# Interface mutations in an antibody Fv against a Shewanella McjB-domain protein

The target is the microcin J25-processing protein McjB C-terminal domain-containing protein from Shewanella: MIFSKRVRAVFQNDRAKIDLPFFSGFPKNSCRGASIFLGYLLNARFPDSMIELIHGSNRYKNEHHYWLEVDGYIFDITADQFDQFSSPIYASLANPLQTYFSVIERSCVTKSYMGYALEETLKSDILRNLNVLLSSCKMPF

The starting Fv, with VH and VL each numbered sequentially, is: VH: QVQLVQSGAEVKKPGASVKVSCKAFGYTFTSYSIHWVRQAPGQGLEWVGWIYPGDGDNNYAQKFQGRVTMTRDTSISTAYMELSRLRSDDTAVYYCARDSKLRDAFAIWGQGTMVTVSS VL: DIQMTQSPSSVSASVGDRVTIACRASESIEKDANWYQQRPGKAPQLLIYAASRLQSGVPSRFSGSGSGTDFTLTINSLQPEDFATYYCQQSDAEPPTFGGGTKLEIK

Here is the predicted structure of the unmutated complex.
Amino acid sequence: MIFSKRVRAVFQNDRAKIDLPFFSGFPKNSCRGASIFLGYLLNARFPDSMIELIHGSNRYKNEHHYWLEVDGYIFDITADQFDQFSSPIYASLANPLQTYFSVIERSCVTKSYMGYALEETLKSDILRNLNVLLSSCKMPF
Amino acid sequence: QVQLVQSGAEVKKPGASVKVSCKAFGYTFTSYSIHWVRQAPGQGLEWVGWIYPGDGDNNYAQKFQGRVTMTRDTSISTAYMELSRLRSDDTAVYYCARDSKLRDAFAIWGQGTMVTVSS
Amino acid sequence: DIQMTQSPSSVSASVGDRVTIACRASESIEKDANWYQQRPGKAPQLLIYAASRLQSGVPSRFSGSGSGTDFTLTINSLQPEDFATYYCQQSDAEPPTFGGGTKLEIK
């Protein structure tokens, strides 16, 4: 949970330095890239965890949303893009958005990372930059 | 079983350093953060910092910044906390505790190490 | 830092009593409150995590509730082994912080 909060803080505070699509407006419209890269960082840190990217859809409004499921826990670090949420979701057993978004696809995060439509060297550069930013991230005490 | 076993009690003079060890058993040492929490005699619990043994990443409470160093040796599944420039108000029991990976609760605790600082 | 204010600082009770201990966070911690029991001379033991979830092996007479800033630990039908000090702790933000403790004493 604390590691995921550090990643969210980097995404929010250093979004201009992150070469992911739509990240200048983080958390808005950034749910897929944010979830994939969080999931990949979590996989590197917790290699024995089962981490899936969840794709949800509301067919009536043609809306799509992405979040993670990690060992059965919900991580939705862009949930606060929706007005009914004041904060991201970390390590929850319930996702209140499930009544609005029906799950249409589940994929292991490593497969989702490989299939994410960016050049492989760019993805590697983004990860390297994220690890540098995470190492320099200082939480107020 | 899953357990944390700490080094024995220490008696130090002001200005010295102490290094406390915490050996992990029964789980993948590199997958869980180790937190250090201290308790002065008759007092409550005070968080000192954490180390993640997987990559050595750490963070310290502001009160201890510049005086505490947390390290690990993954070959023997052991975490260390070193506290320098000791003073009498550092007298406490020092605990290591493992977090719950995803929830950051402290489910597993070492037995504690008494550090006494007296002139 | 998020301050955790625990009350009362001590309580006297008899075996079989129901005891409630309160903890207040200085800002919302959602459901990220944990509770520990510490017997004299022993390390703390986790009782409750995520405000209300019982740790494995903890008797069902222990329960937790709350969200946001106000949290409670309840012990139903107090047993002799429950006389200890209890700490709340927030795990929402760094640094994790503890309440000042509540000493539960036999009447």
């Amino acid at each position: 949970m604390i590691f995921s909060k550090r990643v969210r803080a980097v995404f929010q505070n250093d979004r201009a330095k992150i070469d992911l699509p739509f990240f200048s407006g983080f958390p808005k419209n950034s749910c897929r890239g944010a979830s994939i890269f969080l999931g990949y960082l979590l996989n590197a840190r917790f290699p024995d965890s089962m981490i899936e990217l969840i794709h949800g859809s509301n067919r009536y409004k043609n809306e799509h949303h992405y979040w993670l499921e990690v060992d059965g826990y919900i991580f939705d670090i862009t949930a606060d893009q929706f007005d009914q949420f004041s904060s991201p979701i970390y390590a929850s057993l319930a996702n209140p958005l499930q009544t609005y978004f029906s799950v249409i696809e589940r994929s292991c995060v490593t497969k989702s990372y490989m299939g994410y439509a960016l050049e492989e060297t760019l993805k590697s550069d983004i990860l390297r930059n994220l690890n540098v930013l995470l190492s320099s991230c200082k939480m107020p005490f | 079983q899953v357990q944390l076993v700490q080094s024995g009690a220490e008696v130090k003079k002001p200005g010295a350093s102490v290094k406390v060890s915490c050996k992990a058993f029964g789980y993948t040492f590199t997958s869980y953060s180790i937190h250090w929490v201290r308790q002065a005699p008759g007092q409550g619990l005070e968080w000192v910092g954490w180390i993640y043994p997987g990559d050595g990443d750490n963070n310290y409470a502001q009160k201890f910044q510049g005086r505490v160093t947390m390290t690990r040796d993954t070959s023997i599944s052991t975490a260390y906390m070193e506290l320098s420039r000791l003073r009498s108000d550092d007298t406490a029991v020092y605990y290591c505790a493992r977090d719950s990976k995803l929830r950051d609760a402290f489910a597993i605790w070492g037995q504690g190490t008494m550090v006494t600082v007296s002139s | 830092d998020i301050q955790m204010t625990q009350s009362p600082s001590s309580v006297s009770a008899s075996v079989g009593d129901r005891v409630t201990i309160a903890c207040r966070a200085s800002e919302s911690i959602e459901k990220d409150a944990n509770w520990y029991q510490q017997r004299p001379g022993k390390a703390p033991q986790l009782l409750i995590y995520a405000a209300s979830r019982l740790q494995s092996g903890v008797p069902s007479r222990f329960s937790g509730s709350g969200s946001g800033t106000d949290f409670t630990l309840t012990i139903n039908s107090l047993q002799p082994e429950d006389f200890a000090t209890y700490y709340c702790q927030q795990s929402d933000a760094e640094p994790p912080t503890f309440g000042g403790g509540t000493k539960l004493e036999i009447k």

All structures and effects reported here are computed predictions, plausible but untested by experiment.

## CDR-H3 and the target's N-terminus

The first mutant introduces VH D104R into the starting Fv, which serves as the template. Asp104, in CDR-H3, lies against target Met1 and Ile2 and hydrogen-bonds to the backbone of both. Predicted affinity decreases. The mutant has no reliably modelled binding mode, but a long, positively charged arginine probably fits poorly beside the target's N-terminus.

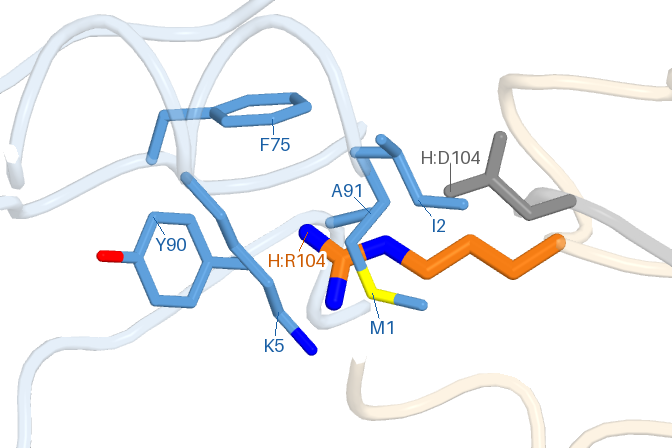
VH D104R laid onto the template's pose near target Met1, Ile2 and Lys5, with the old side chain gray, the new one orange and target residues blue. Throughout, dashed lines are the polar contacts of just the one model drawn; only those that persist from model to model count as bonds in the text.

VH D104S gives the same neighbor of target Met1 and Ile2 a small polar side chain. This mutant is predicted to bind worse, and its placement is uncertain. Serine can form hydrogen bonds, but may be too short to keep in touch with these residues.

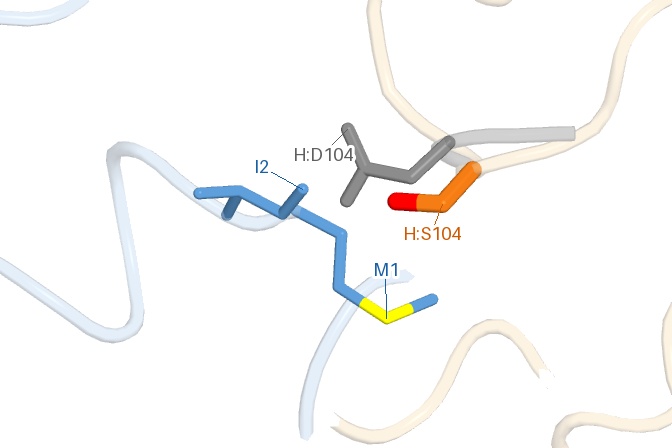
VH D104S beside target Met1 and Ile2.

VH R103V replaces an arginine that rests against target Tyr73 and Ala91 and hydrogen-bonds to the Ala91 backbone. Predicted binding is reduced. The new contacts cannot be assigned, although valine's short reach and lack of a side-chain donor offer a plausible explanation.

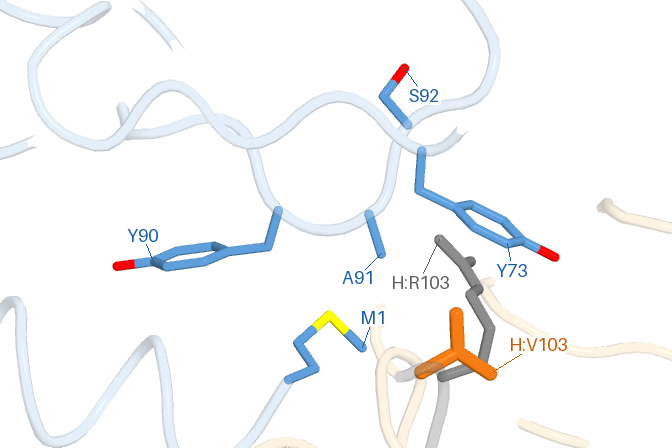
VH R103V near target Met1, Tyr73 and Ala91.

The next mutant combines VH L102P, VH D104G and VL D32E. VH Leu102 sits among target Phe46, Val70, Tyr73 and Phe75 and shares a main-chain hydrogen bond with Met1. VH Asp104 holds target Met1 and Ile2, while VL Asp32, in CDR-L1, touches Met1 and forms a salt bridge with target Lys5. Predicted affinity decreases, and no dependable pose emerges. Proline lacks a backbone amide hydrogen and glycine adds flexibility, so CDR-H3 may be disturbed, but no single mutation can be blamed.

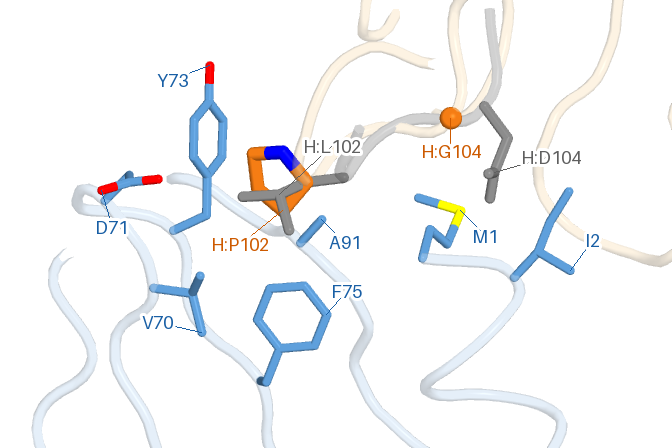
VH L102P and D104G among target Met1, Ile2, Val70, Tyr73 and Phe75.

## CDR-L2, CDR-H2 and the surrounding loops

In CDR-L2, VL R53G removes a side chain that lies along target Leu93. The mutant is predicted to bind worse. Its pose is unresolved, but having no side chain at all may leave this loop too flexible to present a steady surface.

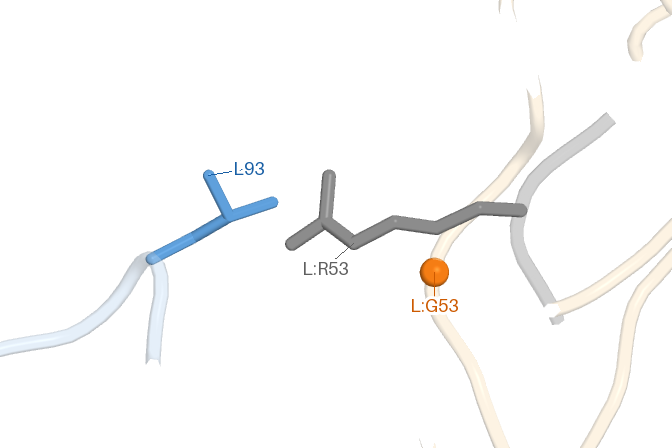
VL R53G opposite target Leu93.

VH D57N, VH K101F and VL P95L are tested together. VH Asp57, in CDR-H2, only grazes target Arg6, and VL Pro95, in CDR-L3, meets target Phe141. VH Lys101, in CDR-H3, leans on target Phe46, pairs with Asp48 and hydrogen-bonds to Ser49. Predicted binding is reduced, with no trustworthy pose. Phenylalanine cannot reproduce the lysine's polar interactions, though the other mutations may also contribute.

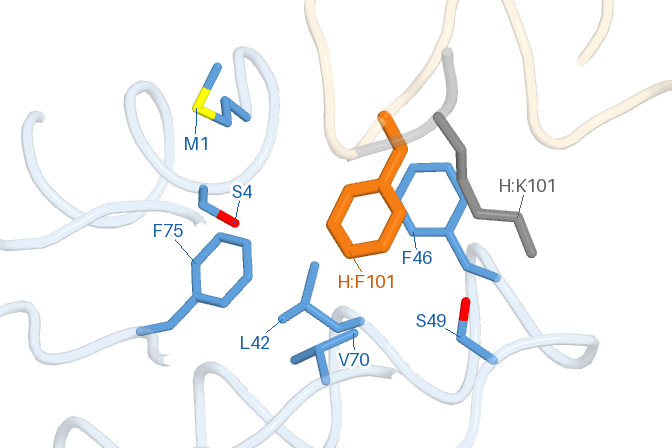
VH K101F near target Phe46, Ser49 and Val70.

VH Y52F removes the hydroxyl from a CDR-H2 tyrosine that lies against target Arg45 and hydrogen-bonds to its backbone. Predicted affinity increases, and this mutant becomes the template. VH Phe52 gives up the hydrogen bond but touches both Arg45 and Phe46 of the target, while VH Leu102 loses its own contact with Phe46. Without a hydroxyl to satisfy, the ring may settle more favorably against this partly aromatic surface.

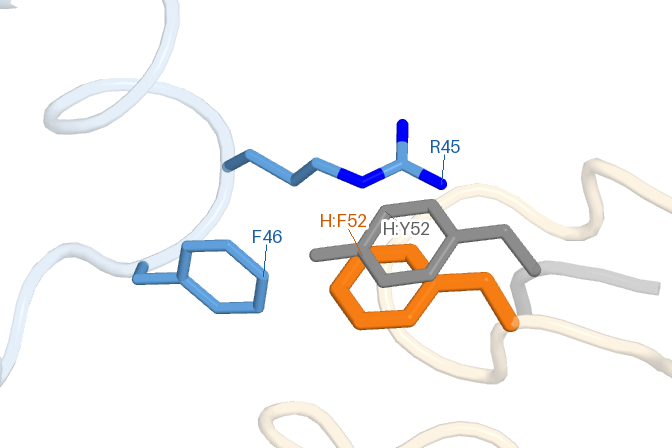
VH Y52F beside target Arg45 and Phe46.

VH F52K exchanges that ring, in contact with target Arg45 and Phe46, for a flexible cation. Predicted affinity decreases sharply. The complex cannot be modelled with confidence; the likely costs are lost aromatic packing and repulsion from Arg45.

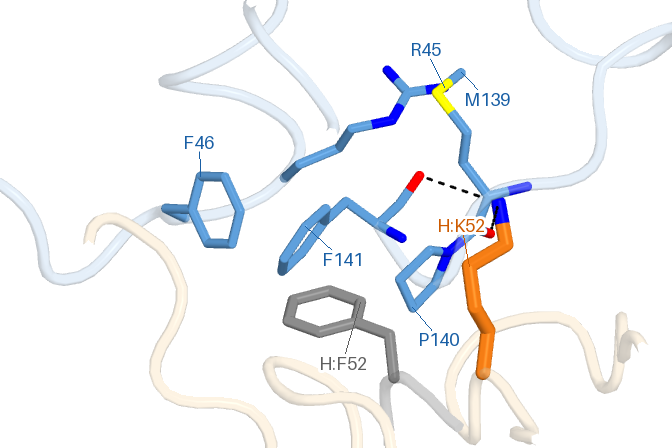
VH F52K with target Arg45, Phe46 and Phe141.

VH F52L and VH L102I change two hydrophobic residues, the first touching target Arg45 and Phe46, the second Val70, Tyr73, Phe75 and the Met1 backbone. The pair is predicted to bind worse. VH Leu52 reaches only Arg45, whereas VH Ile102 retains the leucine's contacts and adds target Ala91. Losing Phe46 may matter, as may the altered branching at position 102, but this mutant does not separate the two.

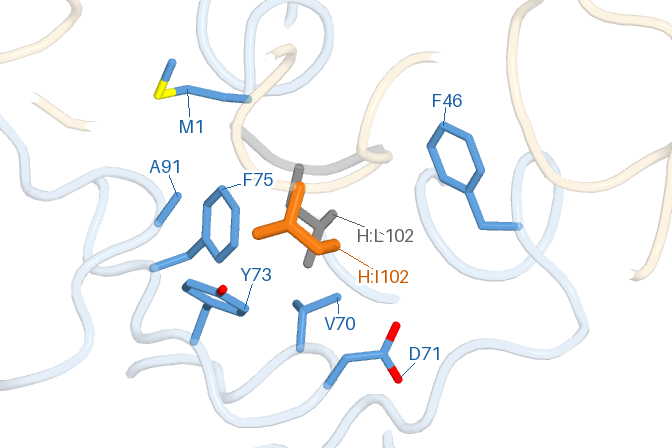
VH L102I among target Val70, Tyr73, Phe75 and Ala91.

VH K101L makes a nonpolar residue of the lysine that engages target Phe46, Asp48 and Ser49. Predicted binding is greatly reduced, and the pose is uncertain. Leucine could mimic the lysine's hydrocarbon stem but not its ammonium group, which suggests that the charged tip matters beside this acidic loop.

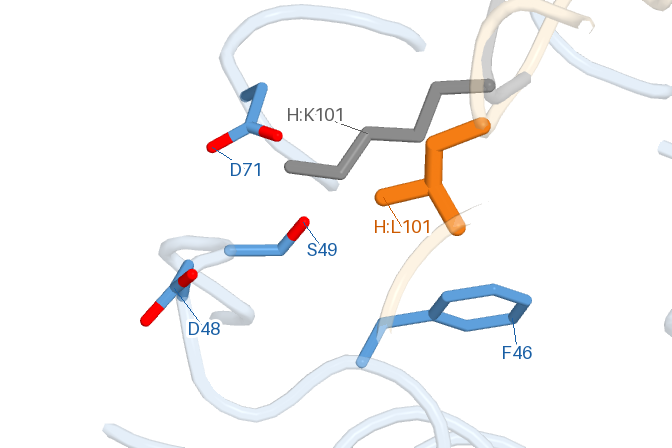
VH K101L near target Phe46, Asp48, Ser49 and Asp71.

VL R53M substitutes a long, neutral side chain for the arginine against target Leu93. Predicted binding is essentially unchanged, and the template keeps its arginine. Methionine only brushes Leu93, so neither a positive charge nor close packing seems essential here. The cost of glycine may therefore lie more in loop conformation.

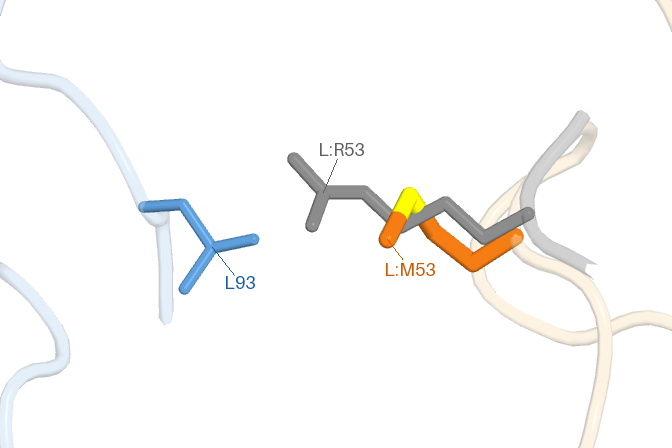
VL R53M opposite target Leu93.

Another mutant carries VH D57W, N58Q and K101Y. In the current template, VH Asp57 forms salt bridges with target Arg6 and Lys138, the VH Asn58 backbone hydrogen-bonds to Lys138, and VH Lys101 still meets target Phe46, Asp48 and Ser49. A large decrease in predicted affinity follows. No reliable contacts can be read, but replacing two charged residues with bulky aromatics presumably sacrifices their salt bridges. The share of each mutation is unknown.

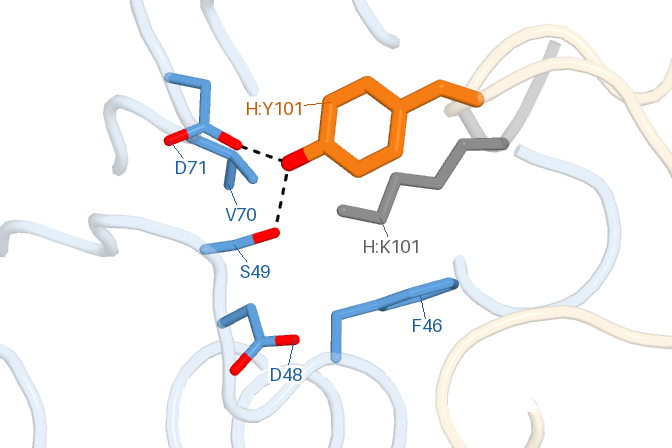
VH K101Y near target Phe46, Asp48, Ser49 and Asp71.

## CDR-H3 and its flanking contacts

VH D104Q is paired with VL R53Y. VH Asp104 now contacts target Met1 and Ile2, with a hydrogen bond to the Ile2 backbone, and VL Arg53 rests on target Leu93. Predicted binding is improved, and both mutations enter the template. VH Gln104 keeps only the packing against Ile2, while VL Tyr53 is joined at Leu93 by the framework residue VL Tyr49. Two aromatic rings may cover the leucine well, and glutamine may offer a suitable reach without arginine's charge, but neither mutation is tested alone.

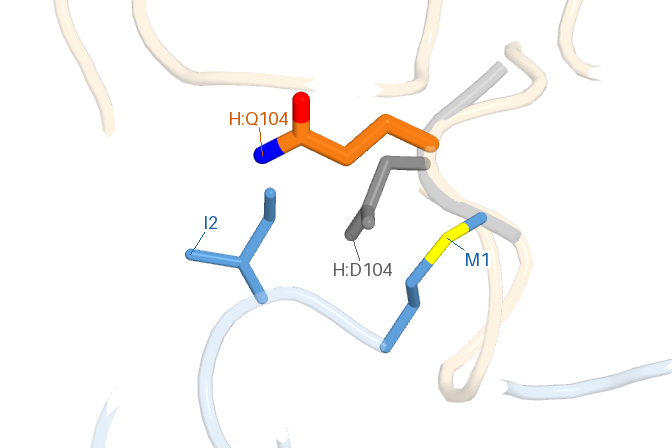
VH D104Q beside target Met1 and Ile2.

VH L102I is next made on its own. In this template the leucine again touches target Phe46, along with Val70, Tyr73 and Phe75, and bonds to the Met1 backbone. Predicted affinity decreases. Isoleucine preserves the hydrogen bond but trades Phe46 for target Ala91, and VL Tyr49 loses contact with target Leu93. Because the two side chains are isomers, the preference probably reflects shape: branching next to the backbone seems to suit this pocket less well.

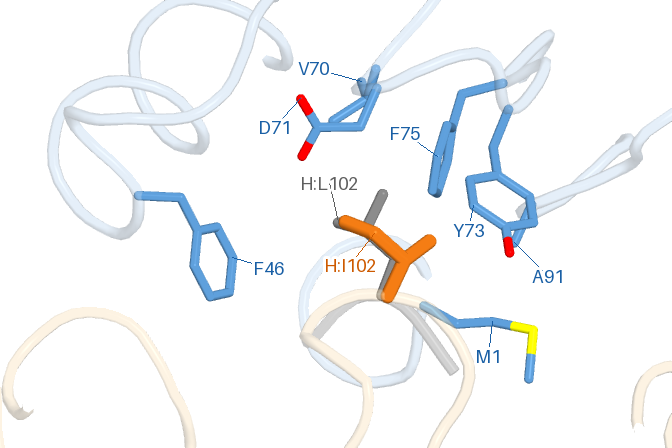
VH L102I with target Phe46, Val70, Tyr73, Phe75 and Ala91.

VH F52W enlarges the ring that lies against target Arg45 and Phe46. The mutant is predicted to bind far worse and has no well-defined pose. The indole is probably too bulky, implying that ring size matters as well as aromatic character.

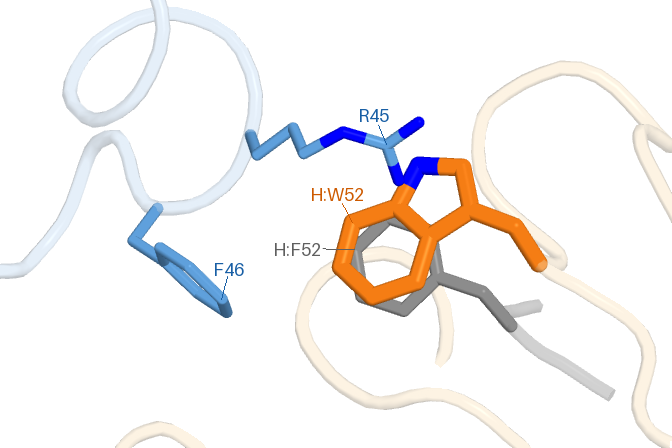
VH F52W beside target Arg45 and Phe46.

## CDR-L3 and CDR-L1 at the target's N-terminus

VL P96F alters a CDR-L3 proline that makes no persistent contact with the target. Predicted affinity increases markedly, and the mutation is carried forward. VL Phe96 reaches target Ile2, as VH Trp50 now does, and VH Gln104 gains a hydrogen bond to the Ile2 backbone. VL Glu94 loses touch with Ile2, and the salt bridge from VH Asp57 to target Lys138 disappears. Enclosing the hydrophobic isoleucine with aromatic rings likely outweighs these losses.

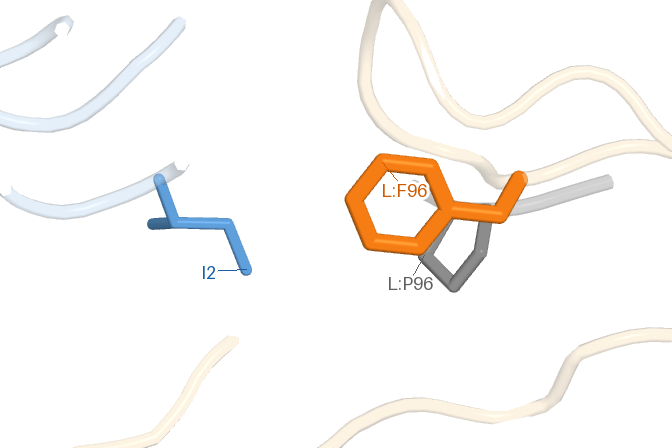
VL P96F beside target Ile2.

VH A105N, VL D32N and VL S91E are introduced together. VH Ala105, in CDR-H3, has no stable target partner, VL Asp32 touches target Met1 and pairs with Lys5, and VL Ser91, in CDR-L3, scarcely reaches Met1. The mutant is predicted to bind better and becomes the template. VL Glu91 and Asn32 both lie against Met1, while VH Asn105 still lacks a steady contact. The salt bridge from VL position 32 is lost, as is the hydrogen bond from VH Gln104 to target Ile2. Fuller packing around Met1, perhaps with a better-placed negative charge, could explain the gain, but no mutation can be credited individually.

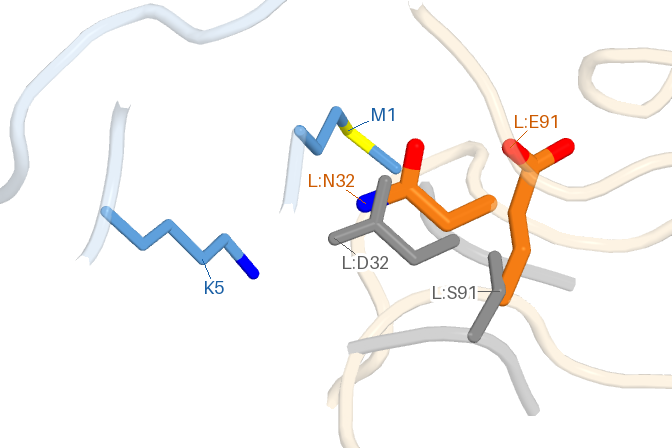
VL D32N and S91E near target Met1 and Lys5.

## The interface as a whole

This last template ranks highest in the series and is predicted to bind far better than the starting Fv. It carries VH Y52F, D104Q and A105N with VL D32N, R53Y, S91E and P96F.

Its sequence is: VH: QVQLVQSGAEVKKPGASVKVSCKAFGYTFTSYSIHWVRQAPGQGLEWVGWIFPGDGDNNYAQKFQGRVTMTRDTSISTAYMELSRLRSDDTAVYYCARDSKLRQNFAIWGQGTMVTVSS VL: DIQMTQSPSSVSASVGDRVTIACRASESIEKNANWYQQRPGKAPQLLIYAASYLQSGVPSRFSGSGSGTDFTLTINSLQPEDFATYYCQQEDAEPFTFGGGTKLEIK

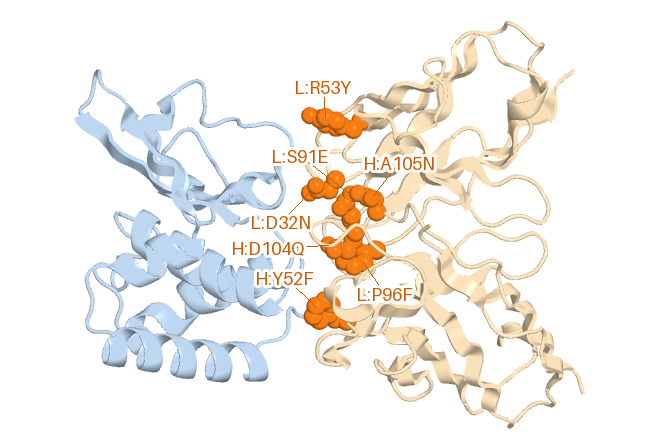
The final complex, with the target pale blue, the Fv pale orange and side chains that differ from the start as orange spheres.

The predictions favor a binder that encloses the target's N-terminal residues. Phenylalanine at VL 96, working with VH Trp50 against target Ile2, gives the clearest gain. Target Met1 is held through its backbone by VH Leu102 and Gln104 and flanked by VH Arg103, VL Asn32 and VL Glu91. Leucine is preferred to isoleucine at VH 102, in the pocket of target Phe46, Val70, Tyr73 and Phe75, and a plain phenyl ring at VH 52 best suits target Arg45 and Phe46. Glutamine at VH 104, tyrosine at VL 53 and the VL 32 and 91 mutations are supported only in combination.

Around this core, the modelled interface favors complementary charges, most clearly lysine at VH 101 facing target Asp48 and Asp71. VH Asp55, VH Asp57 and VL Asp92 pair with target Arg45, Arg6 and Lys5, respectively, although their separate contributions are untested. The predictions argue against hydrophobic replacements at VH 101, lysine or tryptophan at VH 52, valine at VH 103, a very short or cationic side chain at VH 104, and glycine at VL 53.